# An antibody Fv against a helical site on a Streptomyces AcrR family regulator

One arginine stands out in this site on an AcrR family transcriptional regulator from Streptomyces: loops from both antibody chains converge on it, offering backbone hydrogen bonds and nonpolar packing. All structures and outcomes here are computed, with a predicted interface score standing in for an assay.

Target sequence: MNREPRSDAVRNRQAILAAADELFARADGRTVSTDDVAAAAGVGKGTIFRAFGDRAGLLDALFERRAEGLRAEIIEAEGRNLGEGPQARVSGILRAVVRFKVANLSLVRAIEDAAGRRGSQSLFDSPPYRAVYRVLTEQIDSLPGPADRRMSSSWAAHVLLSAVRVDLLDHLLGEQMSAAELEEAVDALAQRLLPT

Starting Fv: VH: QITLKESGPTLVKPTQTLTLTCTVSGFSVTEYSVHWIRQPPGKALEWLGVIPIHGHTKYNAAFMSRLTITKDNSKNQVVLTMNNMDPVDTATYYCARMRPLTQSFDYWGQGTLVTVSS VL: DIQMTQSPSSLSASVGDRVTITCKASQDIGNFLAWYQQKPGKAPKLLIYDASKRETGVPDRFSGSGYGTDFTFTISSLQPEDIATYFCQQGMGLTVTFGQGTKLEIK

Modelled complex:
């Protein structure tokens, strides 16, 4: 049987992503392994590694499928807060990120764990982290205020994102905090951190 | 395999409303956002706006009072409506797919030139 | 909005020359910058994303560099088929802006 390698690889990649996406959506906070994905997609692990390189590559591709949804939530949150103070736009974005991470807990945990295992700095270079970081930094930069504020927008964005790391969110959910209470906490943090 | 195609009128009179349709193939408008971008002859590209896969649209502030972007998921189409056209709005209009993790446009339609004149 | 200022607006060079185009952002955009090639009568084509990463199928003679506000696009050895207008684009926030373009001609 002669198949074009590019055509078969594309079909296999899309089939693997669809199966994995469904599996993570149903995991309800549980760990999903590469073996689980292989079984759900009806392929061997070697096929997954050829298509994505490694587990982190698979997870980045899965996040890309959901990245437009997160961006849509961020746009909606920004629009909802247009008539409120400048910090409200930033905190609205952070609340959207919290909701996204809680709704996608198994996938986000896997992403953040895999990024950490690639070595120091790989979390901050990961495509999922950068996708949120850039929007947050741009929104903080757009706040009114003097150019010589105490901390850079880059630093502020990293600090705010550190407050919504999935390992922290997991811990706080286990202490019986609700997603809504987590959102309120990040709102309070943004108000105290960002210049007026 | 991935294609975008703009369709609609090529000539519009001043004050009329322009409606353009972007029809996509090879991906779903429920998976990737499609943006509208225009280019006046010999000039820079101007981003017009986007309809996200769900929720509210985002527009370039310079155009937002005249601009509506909608989509039809079942037809895999994104529609641009621009009111009160003026000769300065003469441009080639493109739809383009955004790659969400890099915020770059990896696939573009061929574009359609819309001339606004009496 | 983030403004992108591109220079030069046009340039003329010989086959084999090294060509450099710059783009300056009105604020820090990290590495969230793309470069496009647009041939006459055609849609733009993505060449570089994330300031320095080549899109699949883009020849090695095309490269990008920069971080923050100052970005450079380079063609290491100009070929006849590289006649085009080149644009930068910022991918930072929720809106998009493009540079005004650089028209490249062969002498």
């Amino acid at each position: 049987m002669n198949r074009e390698p590019r055509s078969d690889a594309v079909r296999n990649r899309q089939a693997i992503l669809a199966a994995a996406d469904e599996l993570f959506a149903r995991a309800d906070g549980r760990t999903v392994s590469t073996d689980d994905v292989a079984a759900a997609a009806g392929v061997g692990k070697g096929t997954i590694f050829r298509a994505f390189g490694d587990r982190a590559g698979l997870l980045d591709a899965l996040f890309e499928r959901r990245a437009e949804g997160l961006r849509a939530e961020i746009i909606e949150a920004e629009g909802r807060n247009l008539g409120e103070g400048p910090q409200a736009r930033v905190s609205g974005i952070l609340r959207a990120v919290v909701r996204f991470k809680v709704a996608n807990l198994s996938l986000v945990r896997a992403i953040e764990d895999a990024a950490g295992r690639r070595g120091s700095q790989s979390l901050f270079d990961s495509p999922p982290y950068r996708a949120v970081y850039r929007v947050l930094t741009e929104q903080i930069d757009s706040l009114p205020g003097p150019a010589d504020r105490r901390m850079s927008s880059s630093w502020a964005a990293h600090v705010l994102l550190s407050a919504v790391r999935v390992d922290l969110l997991d811990h706080l959910l286990g202490e019986q905090m609700s997603a809504a209470e987590l959102e309120e906490a990040v709102d309070a943090l943004a108000q105290r951190l960002l210049p007026t | 395999q991935i294609t975008l195609k703009e369709s609609g009128p090529t000539l519009v009179k001043p004050t009329q409303t322009l409606t353009l349709t972007c029809t996509v193939s090879g991906f779903s408008v429920t998976e990737y956002s499609v943006h509208w971008i225009r280019q006046p002859p010999g000039k820079a590209l101007e981003w017009l706006g986007v309809i996200p896969i769900h929720g509210h649209t985002k527009y370039n502030a310079a155009f937002m009072s005249r601009l509506t972007i909608t989509k039809d998921n079942s037809k895999n189409q994104v529609v641009l409506t621009m009111n009160n056209m003026d000769p300065v709005d003469t441009a080639t209009y493109y739809c383009a797919r955004m790659r969400p993790l890099t915020q770059s446009f990896d696939y573009w339609g061929q574009g359609t030139l819309v001339t606004v004149s009496s | 909005d983030i403004q992108m200022t591109q220079s030069p607006s046009s340039l003329s060079a010989s086959v084999g020359d090294r060509v450099t185009i710059t783009c300056k952002a009105s604020q820090d955009i990290g590495n969230f910058l793309a470069w496009y090639q647009q041939k006459p009568g055609k849609a733009p084509k993505l060449l570089i994303y994330d300031a320095s990463k080549r899109e699949t199928g883009v020849p090695d003679r095309f490269s990008g560099s920069g971080y923050g506000t100052d970005f450079t696009f380079t063609i290491s050895s100009l070929q006849p088929e590289d006649i085009a207008t080149y644009f930068c684009q910022q991918g930072m926030g929720l809106t998009v802006t493009f540079g005004q373009g650089t028209k490249l001609e062969i002498k």

Numbering is sequential along each chain. Antibody residues are labelled VH or VL; unlabelled ones, such as that arginine, Arg134, belong to the target. Each variant is compared with the parent sequence, the best design up to that point.

## CDR-H2 and the CDR-L1 edge

The variant combining VH H54N and VL G30H is superior by the score and becomes the parent sequence. The asparagine keeps the packing against Ala72 and trades contact with Glu73 for hydrogen bonds to Glu76 and the Ala72 backbone. VL His30 reaches Tyr133, whereas glycine had no lasting partner. Either substitution could account for the gain.

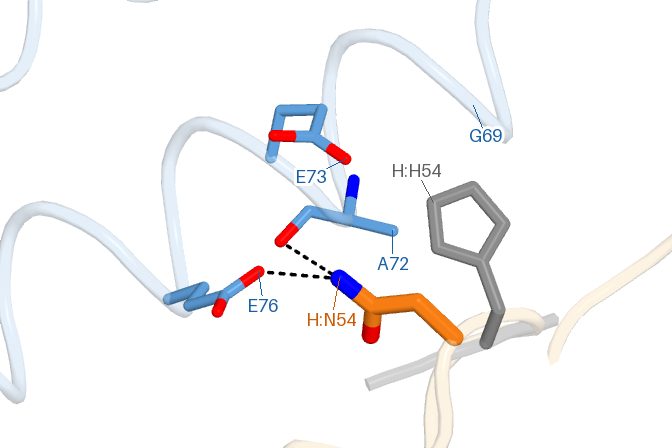
VH H54N beside Ala72, Glu73 and Glu76, with the old side chain gray, the new one orange and target residues blue. These views use one predicted model apiece and draw its polar contacts as dashes; the text counts only contacts that most of the models share.

VH K58L is predicted to bind worse. Leucine rests against Ile75 but gives up the lysine's salt bridge to Glu78, suggesting that nonpolar contact cannot replace charge pairing on this acidic stretch.

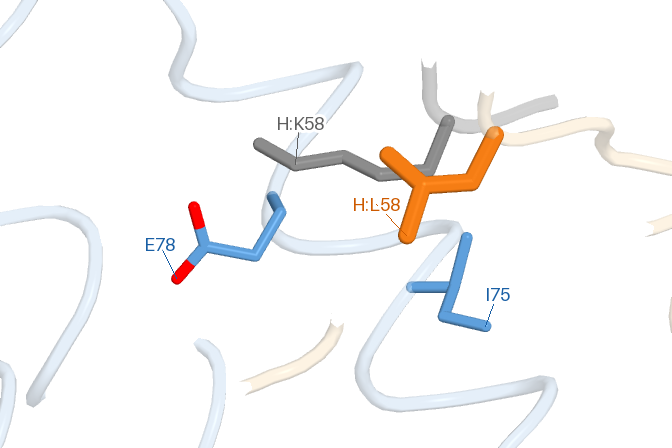
VH K58L beside Ile75 and Glu78.

Together, VL D28N and VL H30G are far inferior by the score. The aspartate only grazed Asp141, while the histidine lay against Tyr133. Losing that ring may matter, but the variant has no reliably modelled position, and the two effects cannot be separated.

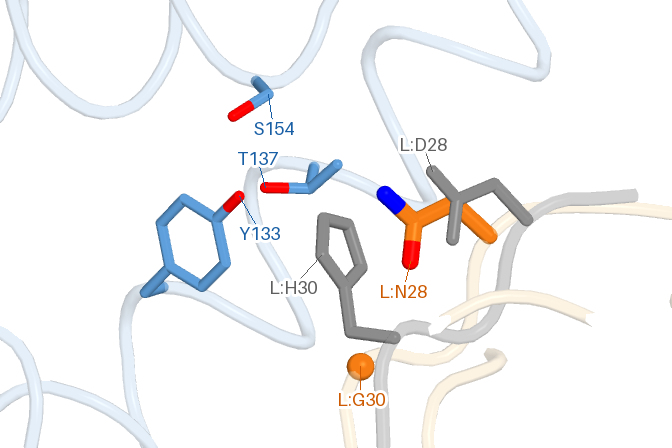
VL D28N and H30G superimposed on the parent pose, near Tyr133 and Thr137.

## The acidic helix and the light-chain contacts around Arg134

Pairing VH S33T with VH N54F gives much worse predicted binding. VH Ser33 hydrogen-bonded to Glu68, and VH Asn54 to Ala72 and Glu76. Threonine's extra methyl may crowd the first site, and a phenyl ring cannot supply the bonds at the second, though the predicted complex is too uncertain to confirm either explanation.

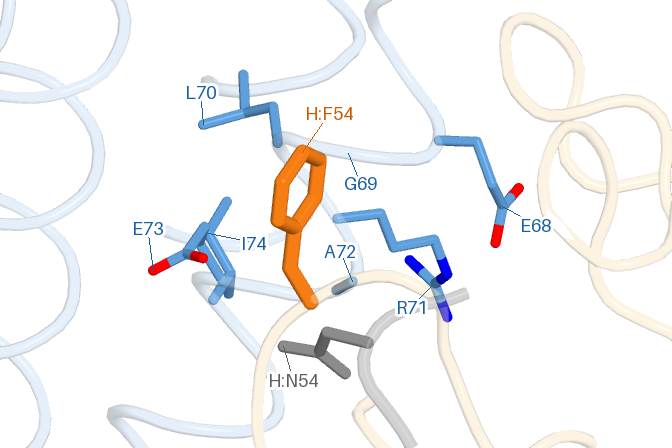
VH N54F overlaid on the parent pose, along the helix from Glu68 to Ile74.

The VL M92F variant is inferior by the score. Both side chains touch Arg134, Thr137 and Glu138, so the direct contacts do not explain the difference. The rigid ring may disturb the surroundings of Arg134, which changes hydrogen-bond partners and loses a salt bridge to VL Asp50.

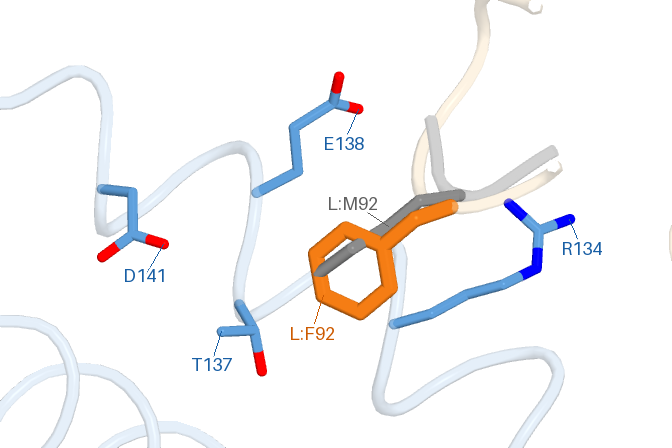
VL M92F among Arg134, Thr137 and Glu138.

With VH S33D, the Fv is predicted to bind far worse, and its placement becomes uncertain. Serine's small, neutral side chain bonded to Glu68; aspartate would put a negative charge beside that carboxylate, making repulsion a likely cause.

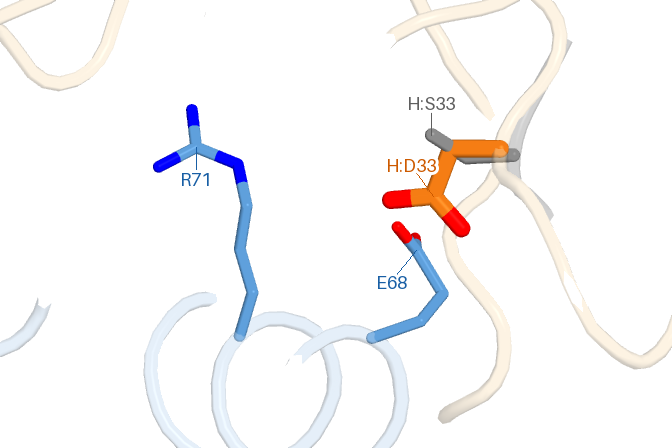
VH S33D placed on the parent pose, near Glu68 and Arg71.

VH N54D with VL F32E proves greatly inferior by the score, and no dependable complex emerges. Aspartate would face Glu76 without asparagine's hydrogen-bond donor. Glutamate, although complementary in charge to the nearby arginines, removes a ring that lay against Arg130, Tyr133 and Arg134. Either change might be responsible.

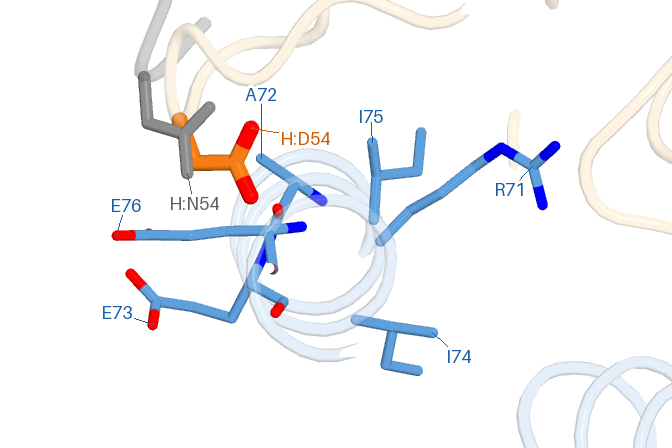
VH N54D superimposed on the parent pose, beside Ala72, Glu73 and Glu76.

## Ring positions across the heavy and light loops

VH Y32H is predicted to bind better and is carried into the parent sequence. Tyrosine only brushed Glu68, whereas histidine forms a hydrogen bond with it. The smaller ring probably places a donor where the carboxylate can reach it.

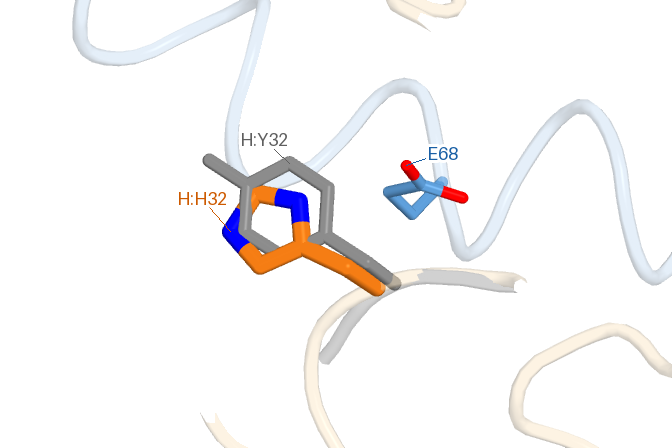
VH Y32H next to Glu68.

By the score, VL F32Y is far inferior. It adds only a hydroxyl to the ring contacting Arg130, Tyr133 and Arg134, yet the Fv can no longer be placed with confidence. The site may lack room or a bonding partner for that group.

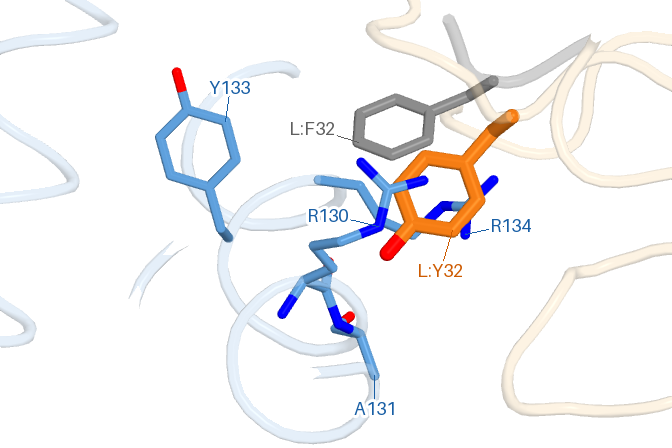
VL F32Y overlaid on the parent pose, among Arg130, Tyr133 and Arg134.

Predicted binding is much worse with VH L101F. Leucine fitted among Phe63, Glu64, Ala67 and Pro127 while its backbone bonded to Arg134. A larger, flat side chain may fit poorly there, although the variant yields no trustworthy arrangement to inspect.

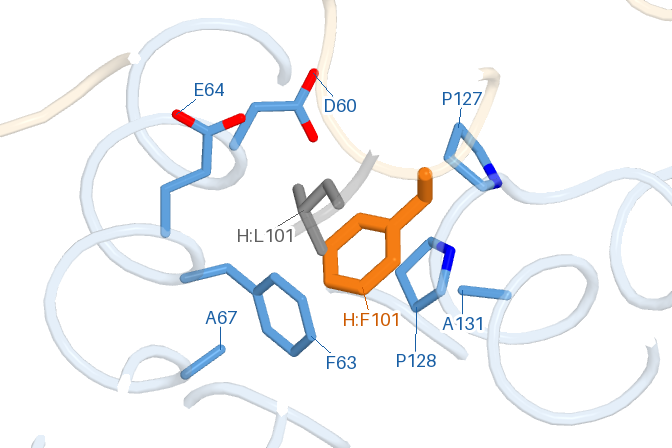
VH L101F with Phe63, Glu64, Ala67 and Pro127.

The substitution VH P52F is inferior by the score. Phenylalanine adds Arg71 to proline's contacts with Ala72 and Ile75, but VH His32 loses its hydrogen bond to Glu68, and VH Asn54 and VH His56 lose theirs to Glu76. The compact proline plausibly keeps these neighbours aligned.

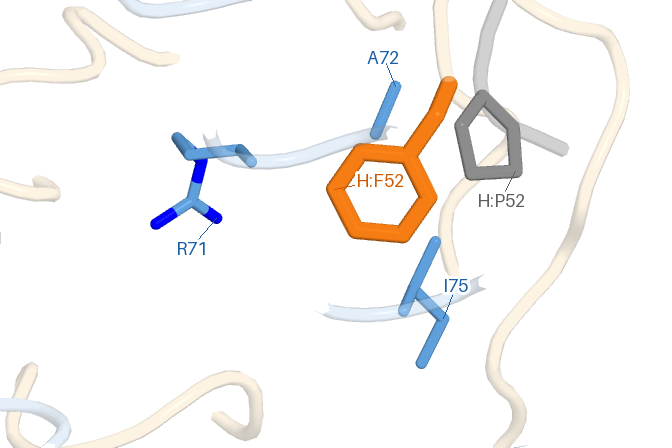
VH P52F against Arg71, Ala72 and Ile75.

## CDR-L1 and CDR-H3 around the arginine-bearing helix

An Fv carrying VL F32Q is predicted to bind far worse. Glutamine makes no persistent contact where the ring met Arg130, Tyr133 and Arg134. Arg134 also loses its bonds to the backbones of VH Thr102 and VL Gly91, suggesting that phenylalanine helps position it.

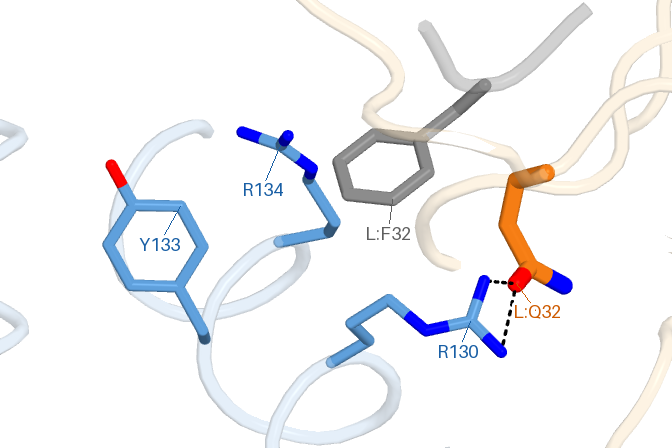
VL F32Q near Arg130, Tyr133 and Arg134.

Combining VL N31L and VL F32M leaves the variant far inferior by the score. Leucine touches Asp125 and Arg130 but forfeits asparagine's hydrogen bond to Arg130, and methionine retains only Arg130 among the ring's partners. Backbone bonds from CDR-H3 to Arg134 also disappear. Both substitutions may contribute.

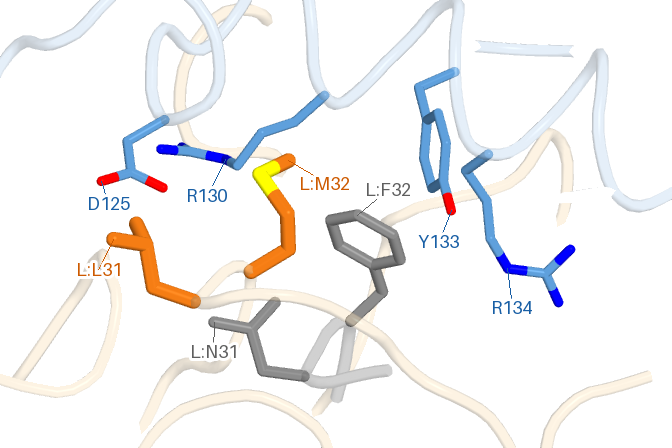
VL N31L and F32M with Asp125, Arg130, Tyr133 and Arg134.

VH P100F is superior by the score and is retained. Proline lay against Glu64, Ala67 and Glu68; phenylalanine reaches Phe63, Ala67, Leu70, Arg71 and Ala131, while its backbone bonds to Glu64. Filling this largely nonpolar space between helices appears to outweigh the loss of hydrogen bonds from VH His32 to Glu68 and from the CDR-H3 backbone to Arg134.

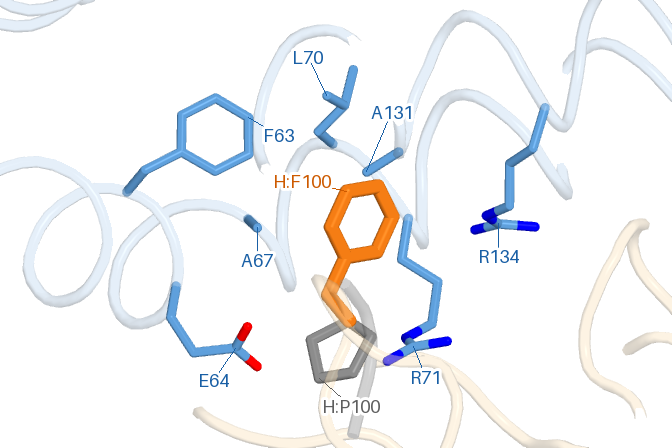
VH P100F among Phe63, Ala67, Leu70, Arg71 and Ala131.

## The whole interface

The best design carries VH Y32H, VH H54N, VH P100F and VL G30H. Its interface is confidently modelled, and it is predicted to bind far better than the starting Fv.

Final Fv: VH: QITLKESGPTLVKPTQTLTLTCTVSGFSVTEHSVHWIRQPPGKALEWLGVIPINGHTKYNAAFMSRLTITKDNSKNQVVLTMNNMDPVDTATYYCARMRFLTQSFDYWGQGTLVTVSS VL: DIQMTQSPSSLSASVGDRVTITCKASQDIHNFLAWYQQKPGKAPKLLIYDASKRETGVPDRFSGSGYGTDFTFTISSLQPEDIATYFCQQGMGLTVTFGQGTKLEIK

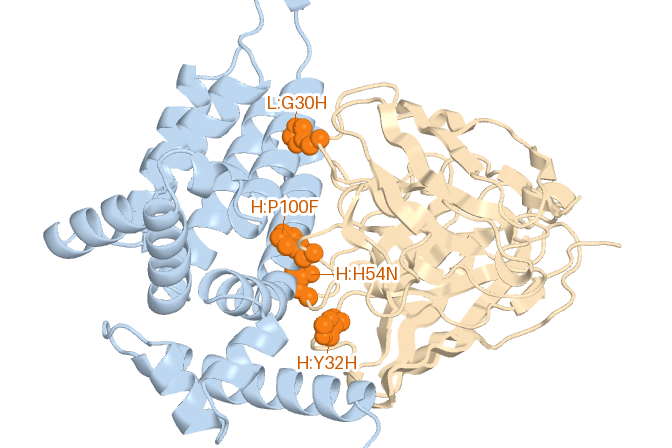
The final complex, with the target pale blue, the Fv pale orange and side chains that differ from the start as orange spheres.

Along the acidic helix, the predictions favor polar partners: serine at VH 33 and histidine at VH 32 for Glu68, and lysine at VH 58 for Glu78. Asparagine at VH 54 and histidine at VL 30 are favored as a pair. Between the helices, the preference is for phenylalanine at VH 100 beside leucine at VH 101. Around Arg134, it is for phenylalanine at VL 32 and flexible methionine at VL 92, with the CDR-L3 backbone accepting hydrogen bonds.

The predictions argue against an acid facing Glu68, against tyrosine or glutamine at VL 32, and against phenylalanine at VH 52, VH 101 or VL 92. Added bulk appears useful where a nonpolar space can receive it, as at VH 100.